Nanobody design against a Leifsonia siderophore-interacting protein domain

The target was the siderophore-interacting protein C-terminal domain-containing protein from Leifsonia.

Target sequence: MPAHFLLVGDETDLPVLQPLVSRLPVDAYGQIYLEVRDGMDAMIWPVPPGIQVTWLVRGDRHAARGDLAMRAVAAWIDEWMPEAMGEEQAPFVMWLGCRGNTRADAVFGDLGARIESRRAHPGAA

Starting nanobody, numbered sequentially along the chain like the target: QVQLVESGGGLVQAGGSLRLSCAASGRTLSTYVVGWFRQAQGKEREFVATIRWSTGITYYTNSVKGRFTISRDDATNTVYLQMNSLKPEDTAIYYCAALEVPPRLFGAVYPFMDYWGQGTQVTVSS

The two are predicted to dock like this:
């Protein structure tokens, strides 16, 4: 049963993310969101075929690091969270970076806590 | 470094029960996820069950839900797998595994296990 992955970070997270990505199972699926500064695009990330890598390029030099990644996760929540909390769903695995952005820290911390409170066997045993 | 030692494997008839133990040494497990994997002859190693030590939250593979129970004993630094209603297809080498969970990694983290025991054989006869 394949796991659904959400890996989110900015350029400062690459040293942590690269080892995680290299260990993804071949049947993994989901999204990697990478927020980078203008001009840092087109890195090659070898990923399983079910994983989409989306580059979030900061074009405005005044945009705070992590804001684009936070917005991507918010859209992801709207699309996937009902399914992620369901009893019959495949397991989810998340890595939520962008440490140091106060809004991202709050949103990502809350999402992590919600996923970790999910029961693996609701009503069973 | 965490070292893991499994015990409790053996031969059992279908419908029977076994309890596997995994004693951990070297580090406390409070920031770890610990679990069981199995490998039948000629097959890839597969996830069976995990428990997040800090919260007690568990995950199980579908084929064992309702039959197997993972639990922990904080006082003895030990993880158990209670296996009931055993079937011949449960025959495998069972491995204990552990991951010290890095910050910001959430969910069913079994793909990332770092530490592995030597394994204990479970054989279920018809």
């Amino acid at each position: 049963m394949p796991a659904h992955f959400l890996l989110v970070g900015d350029e400062t997270d690459l040293p942590v993310l690269q080892p995680l990505v290299s260990r993804l199972p071949v049947d993994a699926y989901g999204q990697i969101y990478l927020e980078v500064r203008d001009g840092m695009d087109a890195m090659i990330w070898p990923v399983p075929p079910g994983i989409q890598v989306t580059w979030l390029v900061r074009g405005d030099r005044h945009a705070a690091r992590g804001d684009l990644a936070m917005r991507a996760v918010a859209a992801w929540i709207d699309e996937w969270m009902p399914e992620a909390m369901g009893e019959e769903q495949a397991p989810f695995v998340m890595w939520l970076g962008c440490r140091g952005n106060t809004r991202a820290d709050a949103v990502f911390g809350d999402l992590g806590a919600r996923i970790e409170s999910r029961r693996a066997h609701p009503g069973a045993a | 470094q965490v070292q893991l030692v499994e015990s409790g494997g053996g031969l059992v008839q279908a419908g029977g029960s076994l309890r596997l133990s995994c004693a951990a040494s070297g580090r406390t497990l409070s920031t770890y996820v610990v679990g069981w994997f199995r490998q039948a002859q000629g097959k890839e190693r597969e996830f069976v069950a995990t428990i997040r030590w800090s919260t007690g939250i568990t995950y199980y593979t579908n084929s064992v839900k309702g039959r197997f129970t993972i639990s922990r004993d904080d006082a003895t630094n030990t993880v158990y797998l209670q296996m009931n209603s055993l079937k011949p297809e449960d025959t495998a080498i069972y491995y204990c595994a552990a991951l010290e969970v890095p910050p910001r990694l959430f969910g069913a983290v079994y793909p990332f296990m770092d530490y592995w025991g030597q394994g204990t054989q479970v054989t279920v006869s018809s």

All structures and binding outcomes here were computed, and none came from an assay.

Step 1 made the swap p.Leu105Phe in the binder's CDR3, which was predicted to make it bind worse. Leucine had rested only on target Trp95, while the larger ring also reached Leu20, Val93 and Met94. However, binder Arg104 lost its packing on Trp95, and binder Ala108 left target Pro91. The ring may have gained its contacts at its neighbours' expense, and the starting design remained the parent sequence.

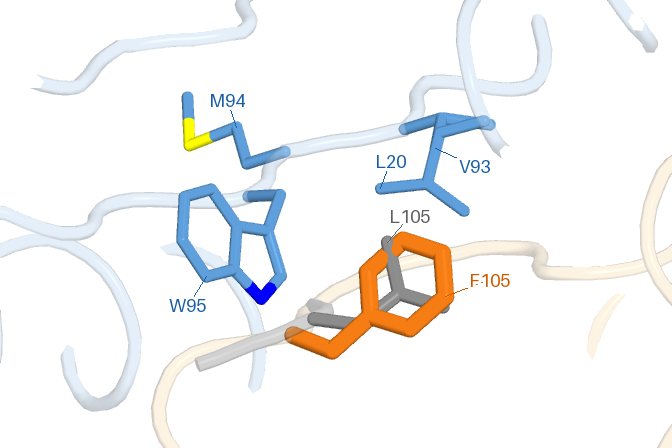
p.Leu105Phe beside target Leu20, Val93, Met94 and Trp95, with the old side chain gray, the new one orange and target residues blue. Each close-up shows one of several predicted models, with close polar atoms joined by dashes; the discussion ignores those that don't recur across predictions.

Step 2 tried p.Phe106Arg, also in CDR3, with essentially no change in predicted affinity. Arginine kept the backbone hydrogen bond to target Met94 and still lay against Gly112 and Glu116, but lost Leu96. Binder Arg104 also gave up its salt bridge to target Asp105. Arginine's long aliphatic stem perhaps stood in for part of the ring. The swap was not kept.

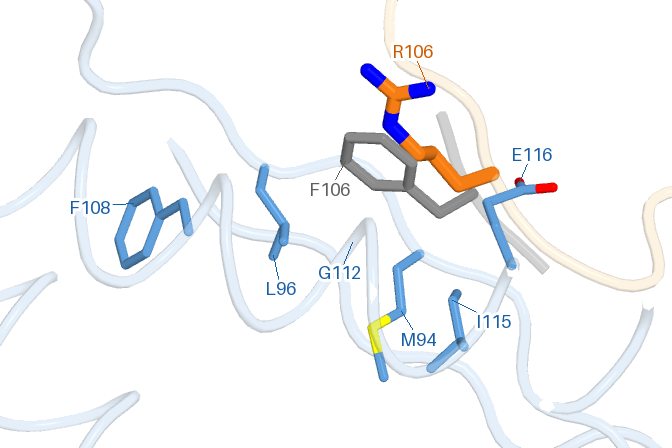
p.Phe106Arg near target Met94, Leu96, Gly112 and Glu116.

Step 3 paired p.Leu105Phe with p.Ala108Ile, and the modelled consequence for complex formation was a loss. Phe105 touched target Val93 and Trp95, and binder Arg104 again came off Trp95. Ile108 merely reproduced alanine's packing on target Pro91 and backbone bond to Phe92, so its extra bulk found no new partner. Both swaps were dropped.

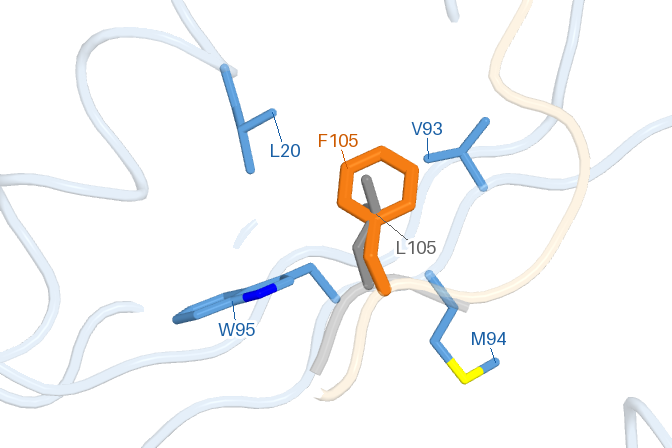
p.Leu105Phe with target Leu20, Val93, Met94 and Trp95.

Step 4 combined p.Arg52His in CDR2 with p.Met113Phe in CDR3, and the binder was expected to bind worse. Arg52 had formed a salt bridge with Glu116 on a target helix, which the shorter, mostly neutral histidine only grazed. Position 113 lost its backbone hydrogen bond to target Arg23. Either loss could have accounted for the result, and neither swap was retained.

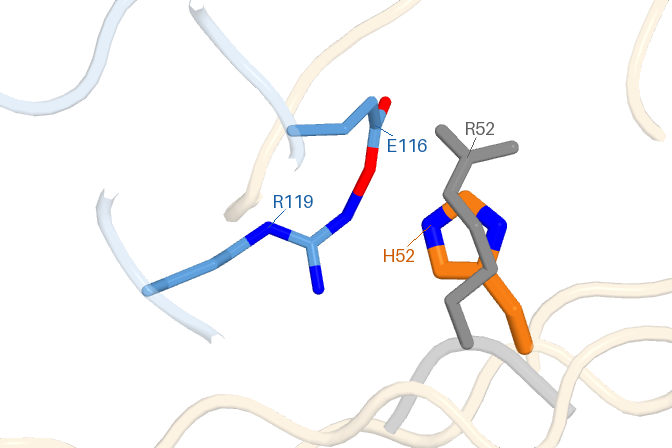
p.Arg52His near target Glu116 and Arg119.

Step 5 introduced p.Arg52Lys and p.Tyr110Leu, giving a large predicted loss of affinity. Lysine preserved the salt bridge to target Glu116, whereas leucine in CDR3 scarcely reached Pro91, on which the tyrosine had rested. Aromatic rings stack well against proline, which cast suspicion on Leu110, though the swaps were not tested separately. The parent sequence stayed as it was.

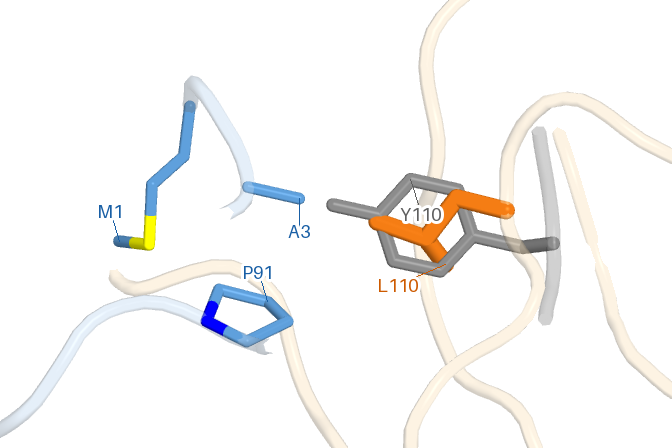
p.Tyr110Leu near target Met1, Ala3 and Pro91.

Step 6 brought in p.Leu105Val and p.Phe106Leu, which set back modelled complex formation. Val105 still touched target Trp95, and Leu106 exchanged Leu96 for Met94 and Ile115. Nearby, binder Pro103 lost its backbone hydrogen bond to Trp95 and binder Arg104 its packing there. The two smaller side chains possibly seated the loop less well on the target strand, and they were discarded.

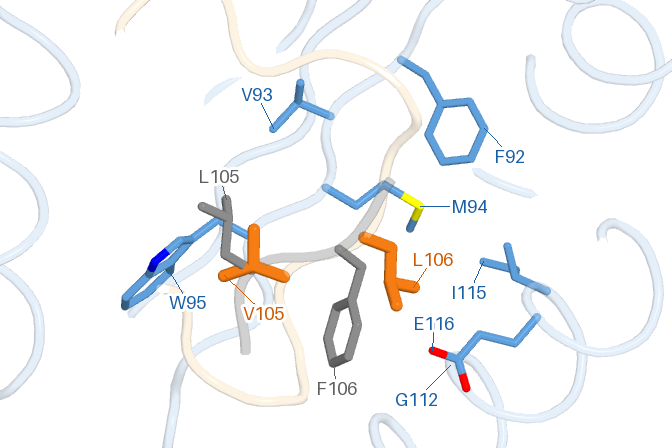
p.Leu105Val and p.Phe106Leu among target Met94, Trp95, Gly112, Ile115 and Glu116.

Step 7 tested p.Phe106Tyr, and the binder was predicted to bind about as before. Tyrosine kept all of phenylalanine's contacts and added target Ile115, but its hydroxyl made no hydrogen bond. The site appeared to accept either ring, and the parent sequence kept phenylalanine.

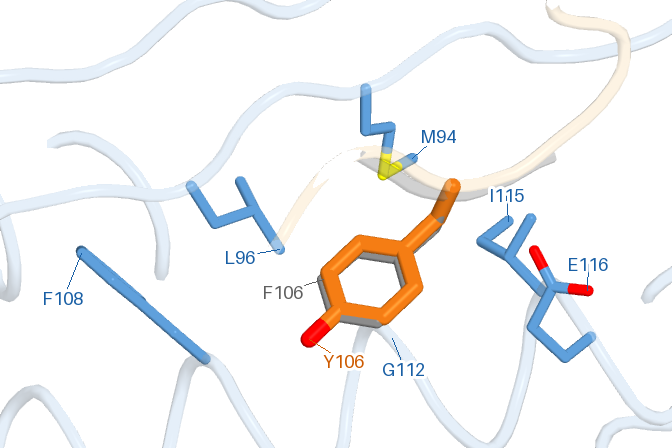
p.Phe106Tyr beside target Leu96, Gly112, Ile115 and Glu116.

Step 8 joined p.Ile57Phe in CDR2 to p.Arg104Ile in CDR3, and predicted affinity fell sharply. Phe57 stayed on target Glu116 and added Ala120. Ile104 retained arginine's packing on target Trp95, Leu96 and Arg99, but could supply neither its side-chain hydrogen bond to the Leu96 backbone nor its salt bridge to Asp105. A purely hydrophobic residue may have been a poor match for this polar spot, although Phe57 could have contributed. Both were rejected.

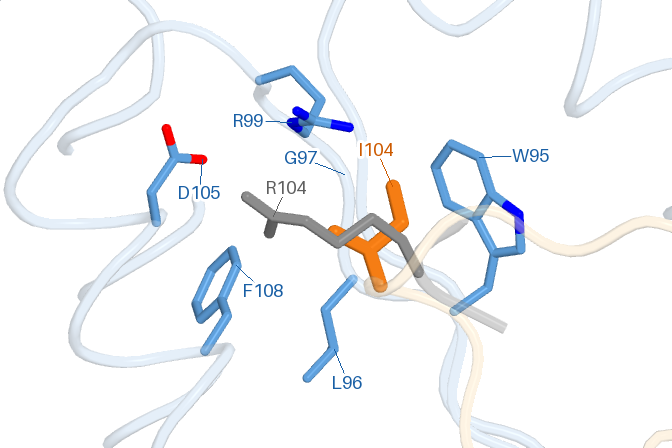
p.Arg104Ile near target Trp95, Leu96, Arg99 and Asp105.

Step 9 made p.Arg104Asn and p.Pro111His in CDR3, and the computed effect on complex formation was a gain. Arg104 had held a positive charge close to target Arg99. Neutral asparagine hydrogen-bonded to that residue instead and kept the backbone bond to Leu96, though the bridge to Asp105 went. His111 added target Ala3 to proline's contacts with Phe5 and Pro25. Relief of repulsion and broader packing were both plausible causes, and this design became the parent sequence.

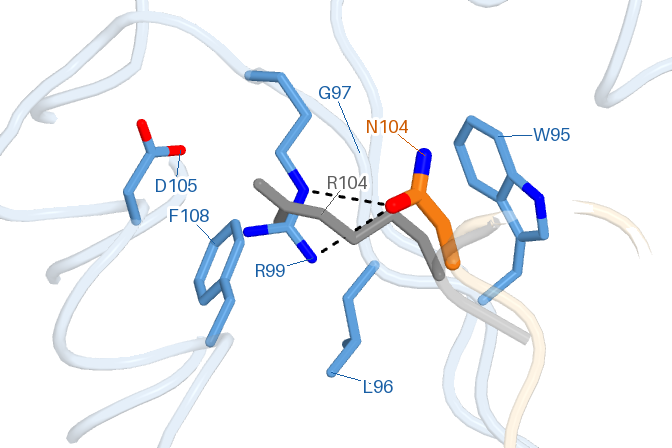
p.Arg104Asn with target Trp95, Leu96, Arg99 and Asp105.

Step 10 applied p.Arg52Trp and p.Tyr59Asn in CDR2 along with p.Ala108Met, and the binder was predicted to bind far worse. Trp52 lay against target Arg119 but gave up the Glu116 salt bridge. Asn59 lost tyrosine's faint touch on target Pro91 and Ile115, and Met108 added nothing to alanine's contacts. The missing bridge was a likely contributor, and none of the three was kept.

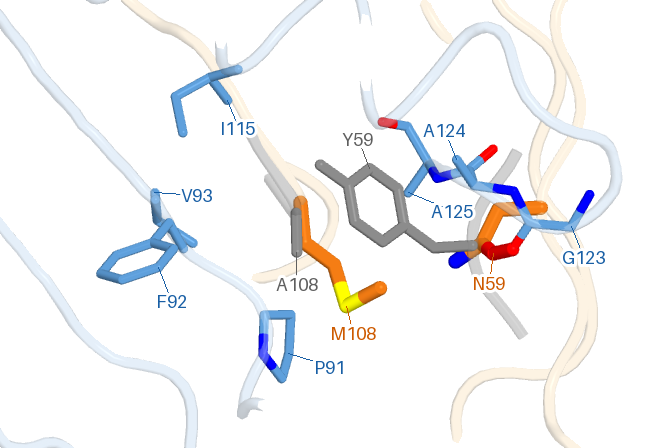
p.Tyr59Asn and p.Ala108Met near target Pro91, Phe92 and Ile115.

Step 11 returned to p.Leu105Phe, and the predicted outcome was a gain of affinity. As in step 1, the ring extended from target Trp95 to Leu20, Val93 and Met94. This time its binder neighbour, now Asn104, held on to Trp95 and traded its hydrogen bond with Arg99 for one to the Leu96 backbone. The value of the ring evidently depended on its surroundings, perhaps because asparagine left more room than arginine. Phe105 joined the parent sequence.

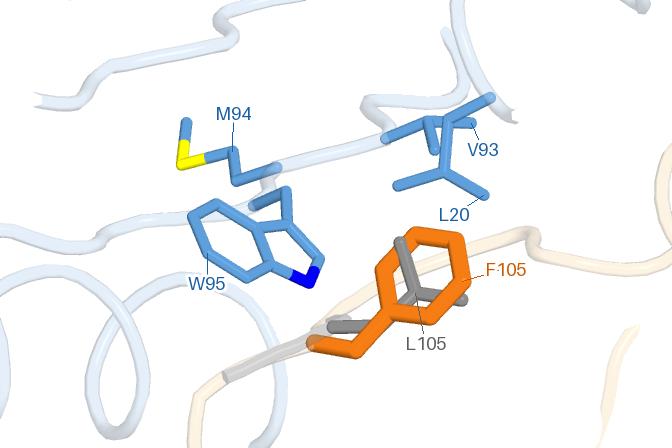
p.Leu105Phe against target Leu20, Val93, Met94 and Trp95.

Step 12 tried p.Phe112Trp in CDR3, with a large loss in modelled complex formation. Tryptophan kept phenylalanine's contacts with target Phe5, Leu20 and Arg23, added Leu24 and Val93, and hydrogen-bonded to the Leu20 backbone. Binder His111 slipped off Phe5, but the contacts did not explain so steep a fall. The swap was set aside.

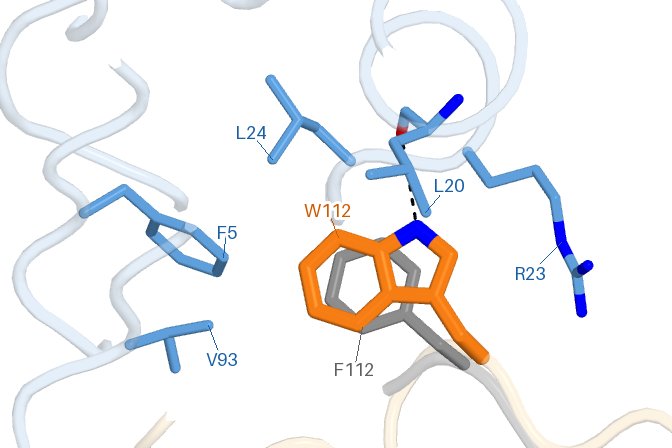
p.Phe112Trp among target Phe5, Leu20, Arg23, Leu24 and Val93.

Step 13 combined p.Pro102Asp, p.Phe106Tyr and p.Phe112Trp, all in CDR3, and the binder was expected to bind better. Pro102 had only brushed target Trp95, whereas aspartate lay against it and formed a hydrogen bond, as suits a carboxylate beside an indole NH. Tyr106 kept most of phenylalanine's contacts, Trp112 again bonded to the target Leu20 backbone, and binder Asn104 regained its bond to Arg99. The earlier single swaps at 106 and 112 had not helped, which pointed to Asp102 or to the combination without separating them. All three were carried forward.

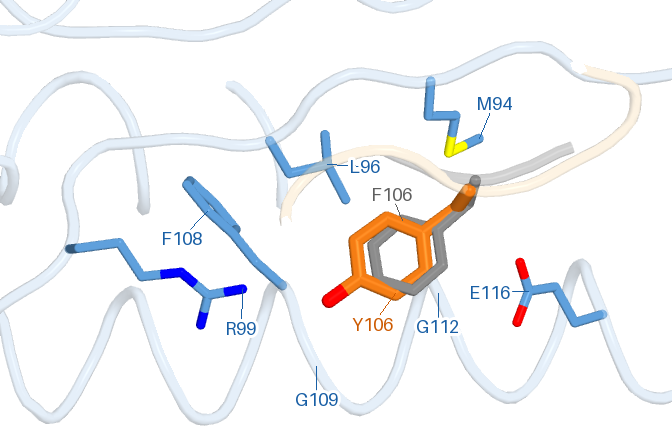
p.Phe106Tyr near target Met94, Leu96, Arg99, Gly112 and Glu116.

Step 14 introduced p.Ala108Glu and p.His111Phe, and predicted affinity rose. Alanine had offered only its backbone bond to target Phe92. Glutamate kept this, added another bond to that backbone, lay against Pro91 and formed salt bridges with the helix residues Arg118 and Arg119. Phe111 extended histidine's contacts with target Phe5 and Pro25 to Ala3 and Val93. An acid facing arginines and a nonpolar ring on a hydrophobic patch both made chemical sense, and the pair entered the parent sequence.

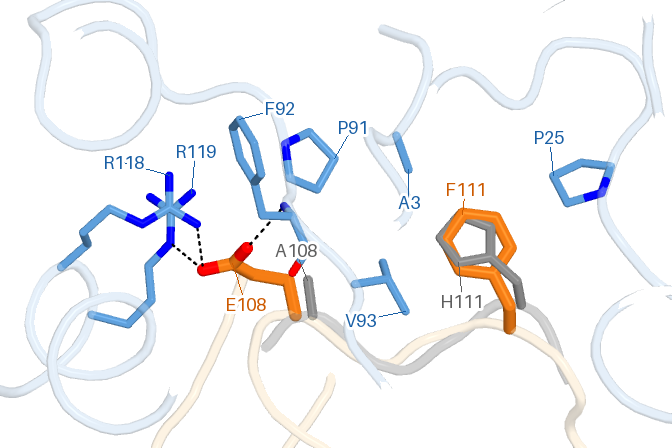
p.Ala108Glu and p.His111Phe with target Phe5, Pro25, Pro91, Arg118 and Arg119.

Step 15 made p.Asp102Ala and p.Glu108Leu, at a heavy cost to computed complex formation. Ala102 had no lasting contact with the target, so the hydrogen bond to Trp95 disappeared. Leu108 kept only the backbone bond to target Phe92 and lost both salt bridges. Removing two polar anchors at once probably explained the size of the drop, and the parent sequence kept both acids.

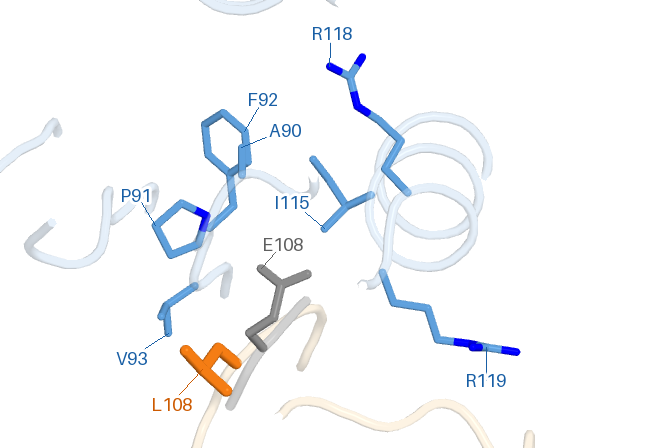
p.Glu108Leu near target Pro91, Phe92, Arg118 and Arg119.

Step 16 tested p.Glu108Ser alone, which was predicted to make the binder bind worse. Serine was polar but short and uncharged, and it held only the backbone bond to target Phe92. The bridges to Arg118 and Arg119 vanished, as did the one from binder Arg52 to target Glu116. This isolated a contribution from Glu108, most likely through its charge and reach, so glutamate stayed.

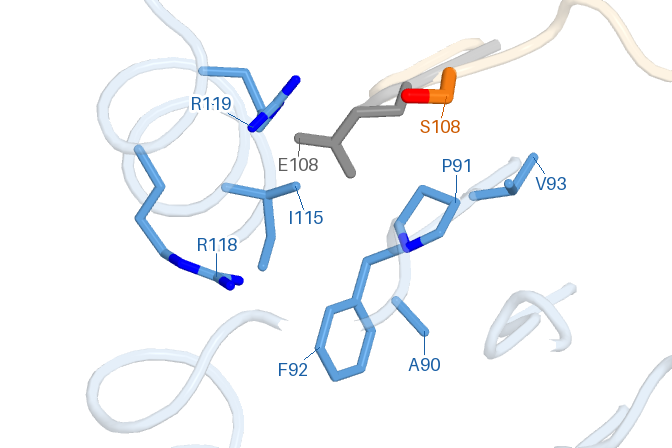
p.Glu108Ser beside target Pro91, Phe92, Arg118 and Arg119.

Step 17 combined p.Thr55His and p.Thr58Pro in CDR2 with p.Phe111Tyr, giving a predicted loss of affinity. Position 55 made no stable contact either way, and position 58 went from grazing target Arg119 to grazing Pro122. Tyr111 left target Phe5 and Pro25 for Pro91, the binder shifted on the target, and its Arg52 salt bridge broke. Either the hydroxyl on a nonpolar patch or the proline in CDR2 might have caused the movement. None was adopted.

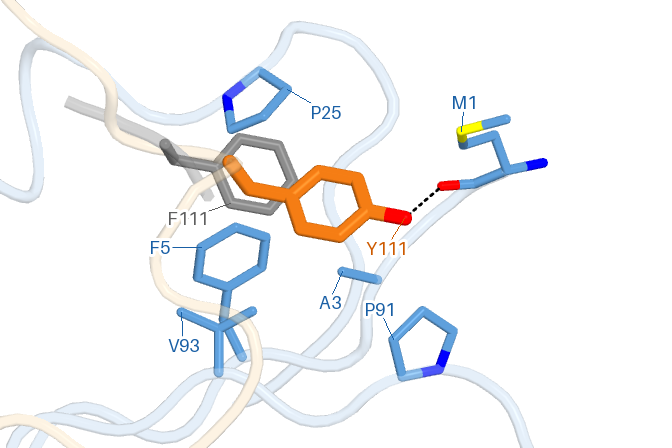
p.Phe111Tyr among target Ala3, Phe5, Pro25, Pro91 and Val93.

Step 18 paired p.Tyr59Leu with p.Phe105Gln, and modelled complex formation suffered greatly. Tyr59 had by then settled on target Pro91 and Arg119, while leucine only skimmed Arg119. Polar Gln105 lost the ring's packing on target Leu20 and Trp95, and binder Glu108 lost its bridge to Arg119. Both rings had probably been providing useful packing, and the parent sequence was left unchanged.

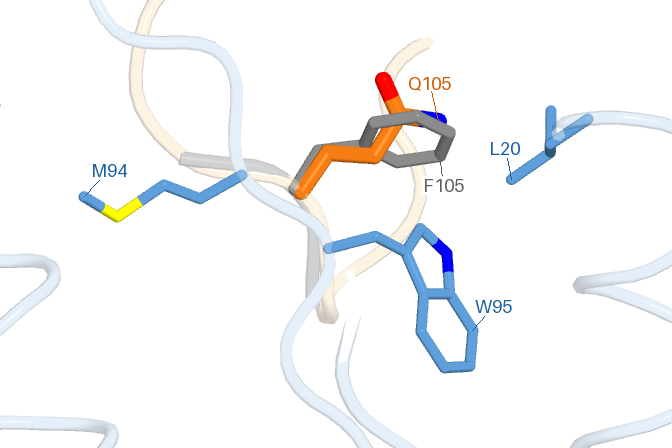
p.Phe105Gln near target Leu20, Met94 and Trp95.

The best design overall was that of step 14, predicted to bind far better than the start and with a confidently modelled interface. It carried p.Pro102Asp, p.Arg104Asn, p.Leu105Phe, p.Phe106Tyr, p.Ala108Glu, p.Pro111Phe and p.Phe112Trp.

Final sequence: QVQLVESGGGLVQAGGSLRLSCAASGRTLSTYVVGWFRQAQGKEREFVATIRWSTGITYYTNSVKGRFTISRDDATNTVYLQMNSLKPEDTAIYYCAALEVDPNFYGEVYFWMDYWGQGTQVTVSS

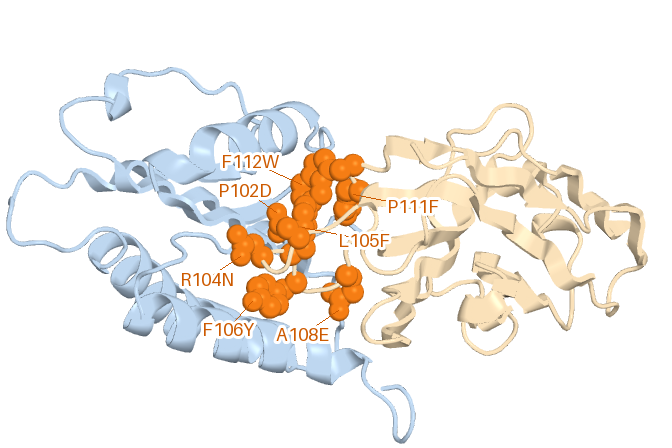
The whole final complex, with the target pale blue, the binder pale orange and side chains that differ from the start as orange spheres.

The predictions favored a CDR3 laid along the target strand, with backbone bonds from binder positions 104, 106 and 108 to Leu96, Met94 and Phe92. They favored aromatic side chains at binder 105, 111 and 112 over the hydrophobic surface of target Phe5, Leu20, Val93 and Trp95, and tyrosines at binder 59 and 110 against Pro91. Position 106 tolerated phenylalanine, tyrosine or arginine. Around this core they favored matched polar partners, most directly binder Glu108 facing target Arg118 and Arg119. Binder Asp102 at target Trp95, neutral Asn104 beside target Arg99, and the bridges from binder Arg52 to Glu116 and binder Asp114 to Arg23 completed the pattern.

The predictions went against taking the acid from binder position 108. In combined swaps, they also went against losing the positive charge at 52, placing a hydrophobic residue at 104 or a polar one at 105, and removing the rings at 59 or 110. Extra contacts alone did not ensure better predicted binding, since Phe105 and Trp112 were each favored only alongside other changes in the loop.